# Shaping a minibinder against an RND transporter

The target is a protein from an alphaproteobacterial RND transporter, possibly just one domain. The site combines several strands and neighboring loops, offering charged, polar and hydrophobic side chains.

Target sequence: MKYLITLAFAMFTATAQAESHADAAAVEMSSGTITKVDSQWNRLTIDHGPLVNLDMEAMTMVFEVADPAMIEGLAEGQEIEFLADRVKGKLTVTEIAAE

Starting 94-residue binder: SERRKEIRKAVKEFVNALKKILSSKDKKAADRIRKIYEDNQNKSPEELFKAFKNDPVVSKAVKEEGKVDLDKLGKKLDDQGLDQFSYFLTLLEQ

Folding the sequences together gives this model.
């Protein structure tokens, strides 16, 4: 399993990192890089920039997703823009813009 | 803020104490920790950490670590402290 994790990390590569999400798609969206996709529990781990709406500094955190369909097609190393809020006290991704 | 940095440090120390339980390779211990969190995650931080303190396995590990005061931690936690705790738990439960 260590080999597969390493390959996934290395294969995210620069070609996908910057260009496809350059759109200023949504007001107050935050940026981050997915470090783990846990579809079993509908959770994403994201190394994110500041979350101004939550007064949260840049860090790595785990988020639930509001809709399991949001996880489809996401991968480790992928850069995203997203909105997060607290839903029933839990950090939750409520919108994702991934290209 | 300095208060959030102190909370984050205290959460990390508690998680390190829990790590000793998990390093025993006792999968029932990992499930035990997860179940305590899941059963109490919608309660106040004080109630959640009281549940951890009352568990004999967790209490022993915390006492052996010697740096964690669960009563003080439960009183200090805010929403972001709980977020950090949840994140650290996911790292332990691989």
């Amino acid at each position: 399993m260590k080999y597969l994790i390493t390959l996934a990390f290395a294969m995210f590569t620069a070609t996908a990192q910057a260009e496809s999400h350059a759109d200023a798609a949504a007001v107050e969206m935050s940026s981050g890089t997915i470090t783990k996709v846990d579809s079993q529990w509908n959770r994403l781990t994201i190394d994110h920039g500041p979350l101004v709406n939550l007064d949260m500094e840049a860090m790595t955190m785990v988020f639930e997703v509001a809709d399991p369909a949001m996880i489809e097609g996401l991968a480790e190393g992928q850069e995203i823009e997203f909105l997060a809020d607290r839903v029933k006290g839990k950090l939750t991704v409520t919108e994702i813009a991934a290209e | 803020s300095e208060r959030r940095k102190e909370i984050r440090k205290a959460v990390k120390e508690f998680v390190n104490a829990l790590k000793k339980i998990l390093s025993s390779k006792d999968k029932k211990a990992a499930d035990r920790i997860r179940k305590i969190y899941e059963d109490n995650q919608n309660k106040s931080p004080e109630e959640l950490f009281k549940a951890f303190k009352n568990d004999p396995v967790v209490s022993k590990a915390v006492k052996e670590e010697g740096k964690v005061d669960l009563d003080k931690l439960g009183k200090k936690l805010d929403d972001q402290g709980l977020d950090q705790f949840s994140y650290f738990l996911t790292l332990l439960e691989q």

All structures and outcomes here are computed, and none is a laboratory measurement. Each trial makes one mutation in the parent, the best design so far.

## Helix 3 and the charged contacts

Problem 1. Is predicted binding increased, decreased or unchanged by P45N?

Solution. Greatly increased, and this variant becomes the parent. Neither proline nor asparagine at this helix 3 position makes steady target contact, and the binder's T90 loses its contact with target V62. The contacts do not explain the gain, though removing proline may free the local backbone.

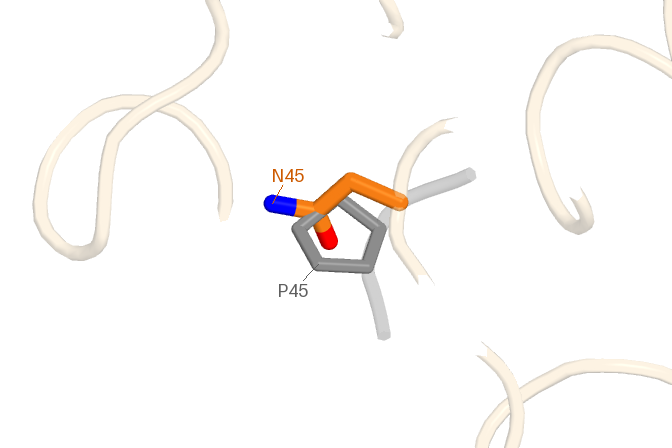
P45N, with no target residue close enough to draw; close-ups show old side chains in gray, new ones in orange and target residues in blue. Each close-up shows one of several predicted models, with close polar atoms joined by dashes; the text goes by what most predictions agree on, which may be fewer bonds.

Problem 2. Is the E93Q variant predicted to improve on the parent?

Solution. No, it is a large step backward and is discarded. In helix 6, E93 forms a salt bridge with target R43 while lying near the like-charged D38. With neutral glutamine, no reliable binding arrangement emerges, suggesting that the attraction outweighs the repulsion.

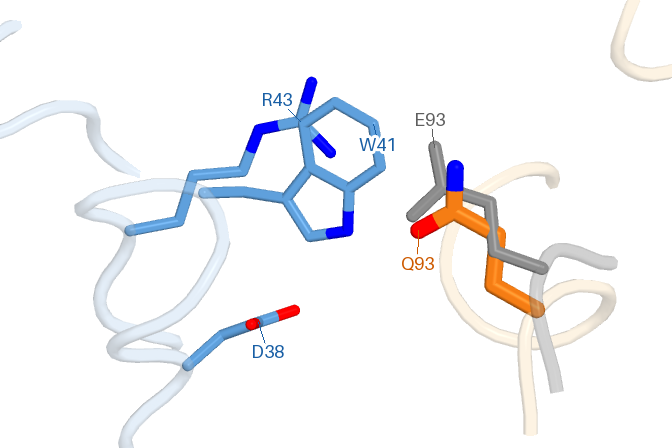
E93Q beside target D38, W41 and R43.

Problem 3. Does R4S weaken the modelled interaction?

Solution. Yes, severely, so R4 stays. This helix 1 arginine forms a salt bridge with target D55, and the serine variant cannot be placed with confidence. Serine probably lacks both the reach and the charge to hold this acidic loop.

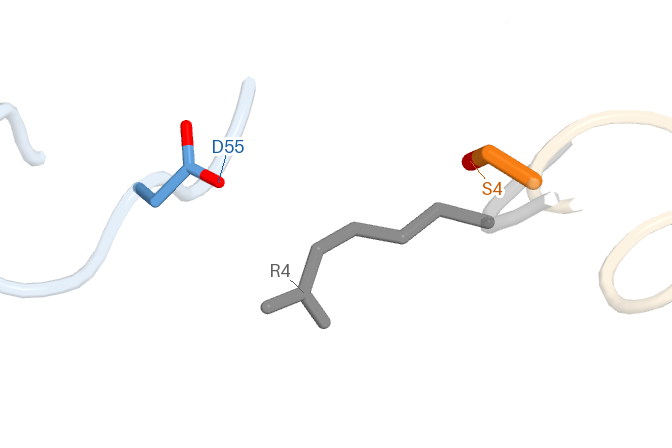
R4S near target D55, with the variant laid onto the parent's pose.

## The surface around target V62

Problem 4. Does Y87F improve predicted binding?

Solution. No, it makes it much worse, and the parent stands. Y87 in helix 6 lies against target T45, T60, M61 and V62. Removing its hydroxyl leaves the docking uncertain. No hydrogen bond from that hydroxyl is evident, so the contacts offer no clear cause.

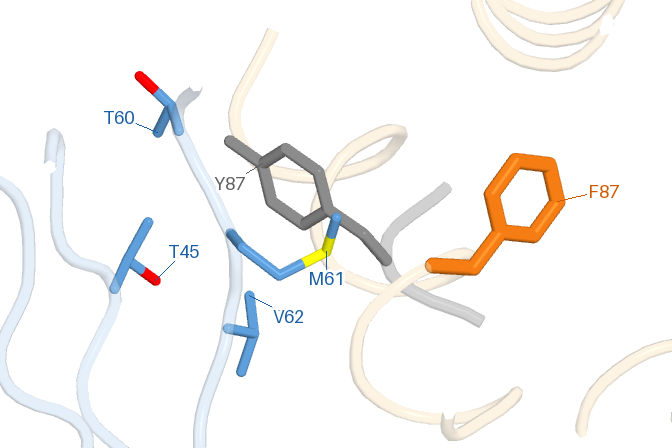
Y87F beside target T45, T60, M61 and V62.

Problem 5. Is the S86F variant expected to bind more tightly than the parent?

Solution. Yes, more tightly, and it becomes the parent. Serine at this helix 6 position has no lasting target contact, whereas phenylalanine reaches target V62, plausibly covering exposed hydrophobic surface. The binder's R4 also gains a hydrogen bond to the backbone of target D55.

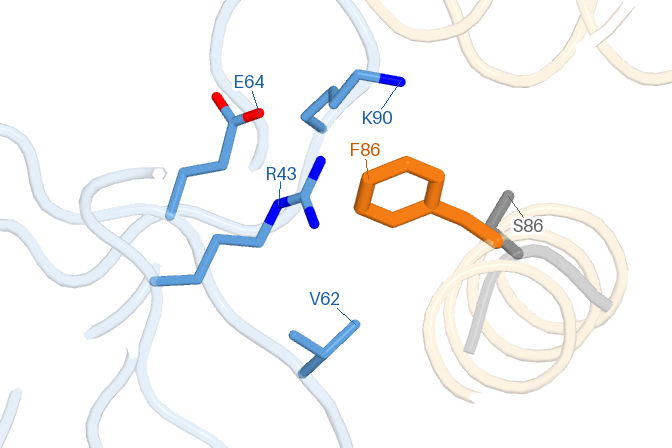
S86F with target R43, V62, E64 and K90.

Problem 6. How does T90S change predicted binding?

Solution. It decreases it sharply, so threonine stays. In this parent, T90 of helix 6 rests on target R43 and V62. Serine keeps the hydroxyl but yields no convincing complex, which suggests that threonine's methyl group matters for packing or local shape.

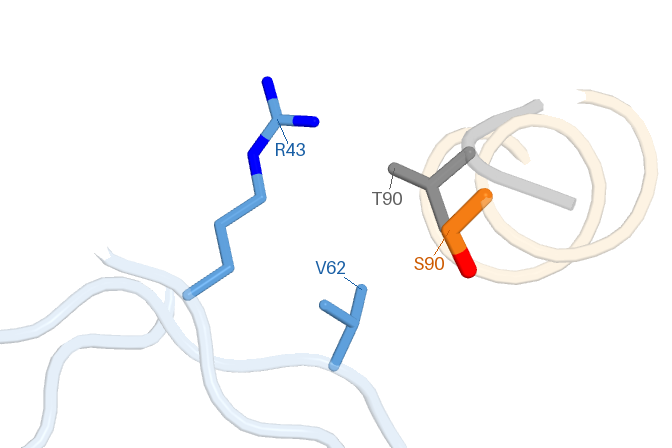
T90S next to target R43 and V62.

## The surface around target R86 and M56

Problem 7. Is the D79P variant a predicted improvement on the parent?

Solution. Yes, a large one, and it is the new parent. D79 in helix 6 touches target R86 and forms a salt bridge with it; proline keeps only the packing. In the binder's loop, Q41 now meets target W41, while the Q41 backbone and N42 hydrogen-bond to target R43. Binder Y87 loses contact with target T45. Proline may fix the backbone in a shape that seats the binder better, outweighing the lost charge pair.

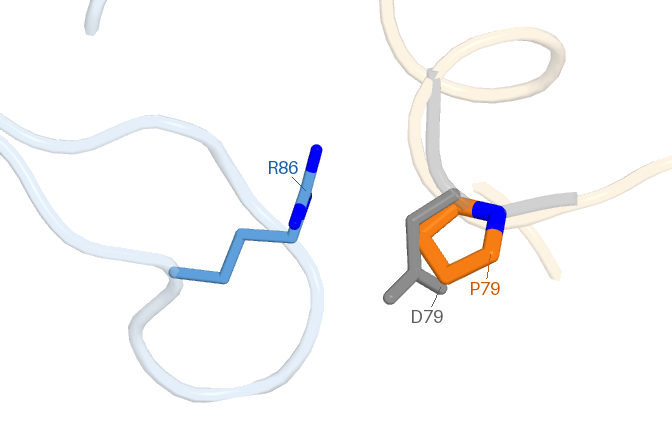
D79P against target R86.

Problem 8. Does Q80M weaken the computed interaction?

Solution. Yes, greatly, and it is dropped. Both residues at this helix 6 position touch target M56, but only glutamine hydrogen-bonds to the backbone of target D55. The binder shifts: its R4 loses its bonds to D55, and its Q41 leaves target W41 and gains a hydrogen bond to target K90. The glutamine amide seems to help position the whole interface.

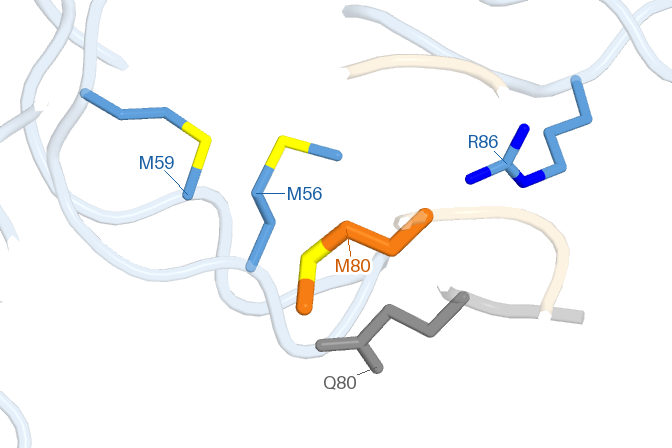
Q80M with target M56, M59 and R86, the old binder laid onto the new pose.

Problem 9. Does D83E improve predicted binding?

Solution. No, it is roughly neutral, so D83 stays. In helix 6, aspartate contacts target M61 and L91 and forms a salt bridge with target R86. Glutamate keeps that bridge and the L91 contact, packing against R86 instead of M61. The binder's R8 loses its salt bridge to target E57, and Q41 and Q80 lose hydrogen bonds, yet the retained charge appears sufficient.

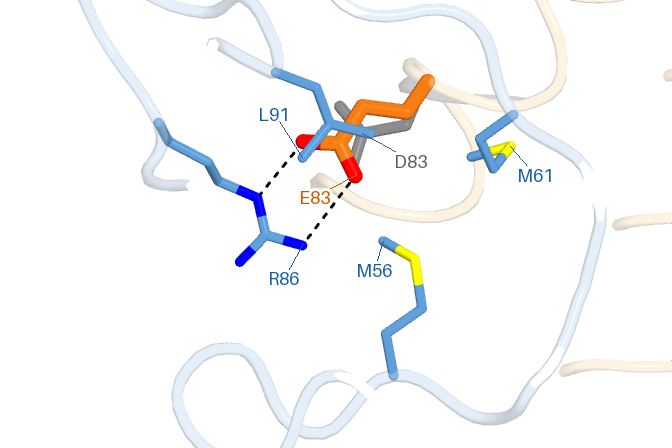
D83E among target M56, M61, R86 and L91.

## Helix 6 and the binder's loop

Problem 10. Is the F86A variant expected to bind more tightly than the parent?

Solution. No, far less tightly, so F86 is kept. Its ring now lies against target R43, V62 and K90. With alanine, the binder finds no dependable position, probably because a methyl group cannot span that surface.

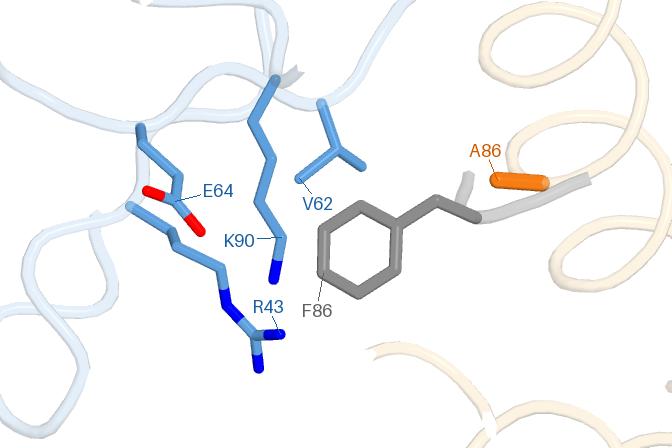
F86A facing target R43, V62, E64 and K90.

Problem 11. Is predicted binding increased, decreased or unchanged by Q41F?

Solution. Essentially unchanged, and the parent stands. In the binder's loop, phenylalanine preserves glutamine's packing against target W41 and its backbone hydrogen bond to target K90. Hydrogen bonds to target R43 from binder positions 41 and 42 disappear, as do the R8 salt bridge and Q80 hydrogen bond. Aromatic contact with tryptophan may offset these losses.

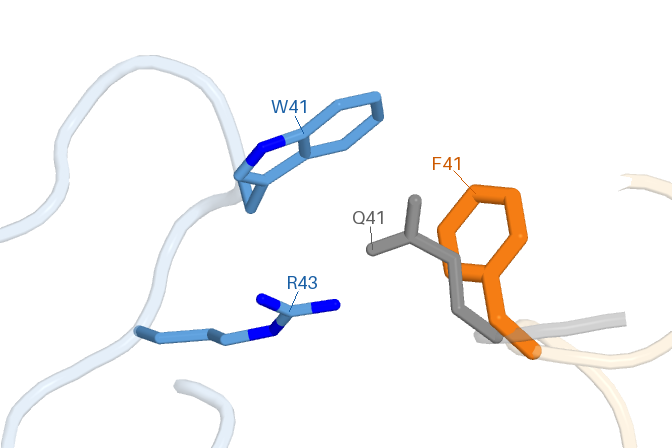
Q41F beside target W41 and R43.

Problem 12. Is the D83L variant predicted to improve on the parent?

Solution. No, it is a major setback and is discarded. Leucine still touches target M61 and L91 and adds target K90, but cannot form the salt bridge with target R86. The binder's loop also loses hydrogen bonds to target R43 and contact with target G89. Hydrophobic packing apparently cannot replace the charge here.

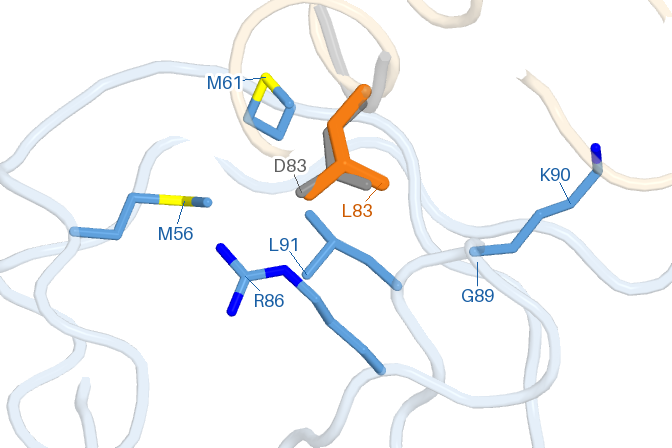
D83L among target M56, M61, R86, G89, K90 and L91.

Problem 13. Does F86L weaken the modelled interaction?

Solution. Yes, substantially, so phenylalanine stays. Leucine keeps contact with target R43 and V62 but misses target K90. Binder N42 loses its bond to target R43, and S44 and N45 lose contacts with target G89. Binder Y87 regains target T45 and E93 pairs with target K36, without making up the difference. Together with serine and alanine, this suggests the position needs a broad ring.

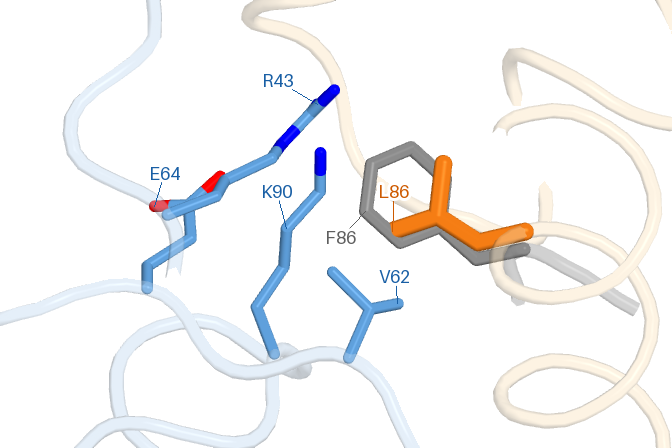
F86L with target R43, V62, E64 and K90.

Problem 14. Does D83R improve predicted binding?

Solution. No, it makes it far worse, and the parent is retained. A bulky positive residue replaces the acid paired with target R86, and no trustworthy pose results. Repulsion and crowding are likely causes, consistent with only glutamate being tolerated among the replacements.

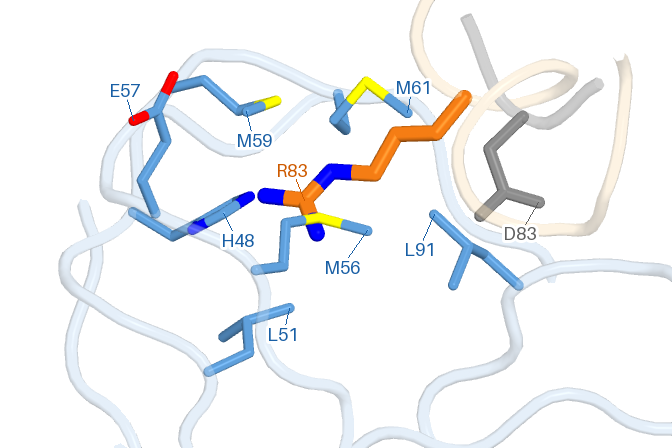
D83R laid onto the parent's pose, near target H48, L51, M56, E57, M59, M61 and L91.

Problem 15. Made in the current parent, is Y87F expected to tighten binding?

Solution. No, it binds about as tightly in the prediction, and Y87 stays. Both rings cover target T60, M61 and V62, so the hydroxyl looks dispensable here. The same mutation was very costly in trial 4; the intervening S86F and D79P may have made the interface more tolerant.

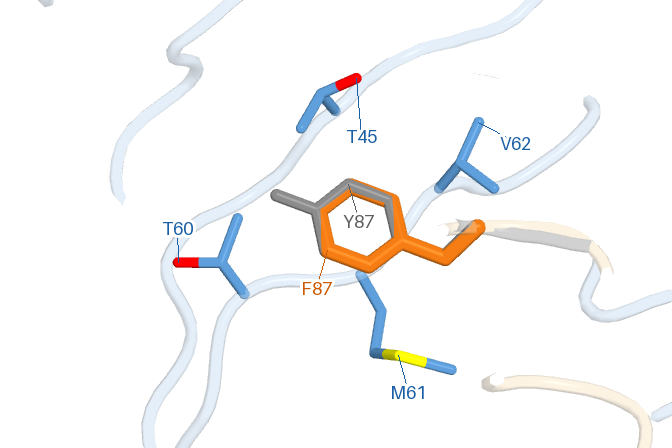
Y87F in the current parent, beside target T45, T60, M61 and V62.

Problem 16. How does Q84L change predicted binding?

Solution. It leaves it about the same, and Q84 stays. Glutamine in helix 6 rests against target M61, which leucine only grazes. The binder's R8 salt bridge, the Q41 backbone bond to target R43 and the T90 contact with target V62 also lapse. These contacts seem to be secondary in this parent.

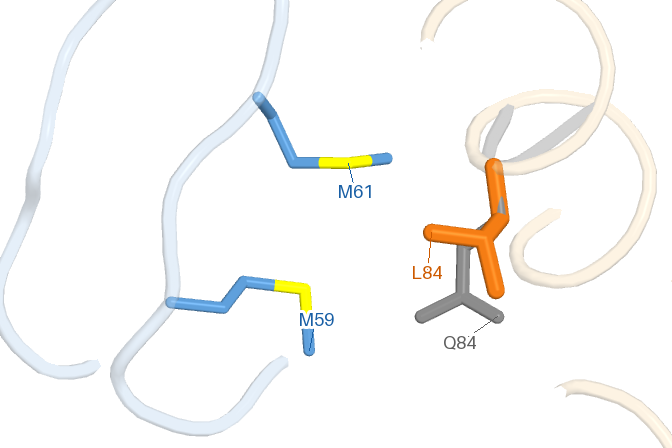
Q84L near target M59 and M61.

## What the target wants from a binder

The best design carries P45N, S86F and D79P and is predicted to bind far better than the start, with a confidently modelled interface.

Final sequence: SERRKEIRKAVKEFVNALKKILSSKDKKAADRIRKIYEDNQNKSNEELFKAFKNDPVVSKAVKEEGKVDLDKLGKKLDPQGLDQFFYFLTLLEQ

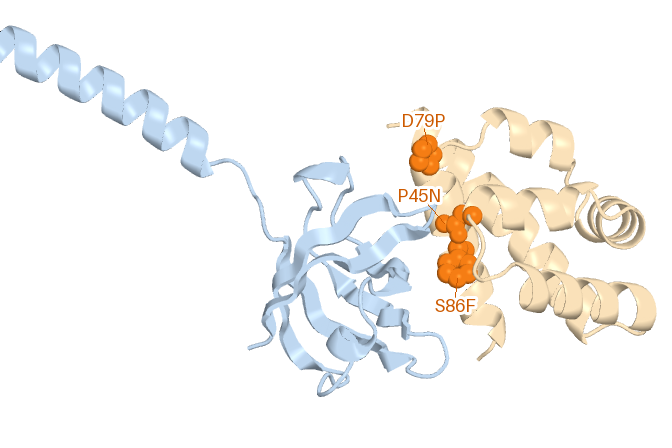
The final complex, with the target pale blue, the binder pale orange and side chains that differ from the start as orange spheres.

The predictions favor an interface carried by helix 6. Binder positions 86 and 87 suit aromatic rings, covering target V62 and its neighbors, with threonine at 90 alongside. Position 83 needs an acid to pair with target R86, while position 79 does better with proline than with aspartate.

Around this core, they favor binder R4 and Q80 holding target D55, and glutamate at 93 near target R43. Asparagine is preferred to proline at 45, where it ultimately hydrogen-bonds to target G89 and K90. Binder positions 41 and 84 tolerate the hydrophobic replacements tried, without benefit.

The predictions argue against shrinking binder positions 86 or 90, removing the charge at 4, 83 or 93, or trading the amide at 80 for methionine. Tyrosine is the safer choice at 87, since phenylalanine's effect depends on the rest of the design.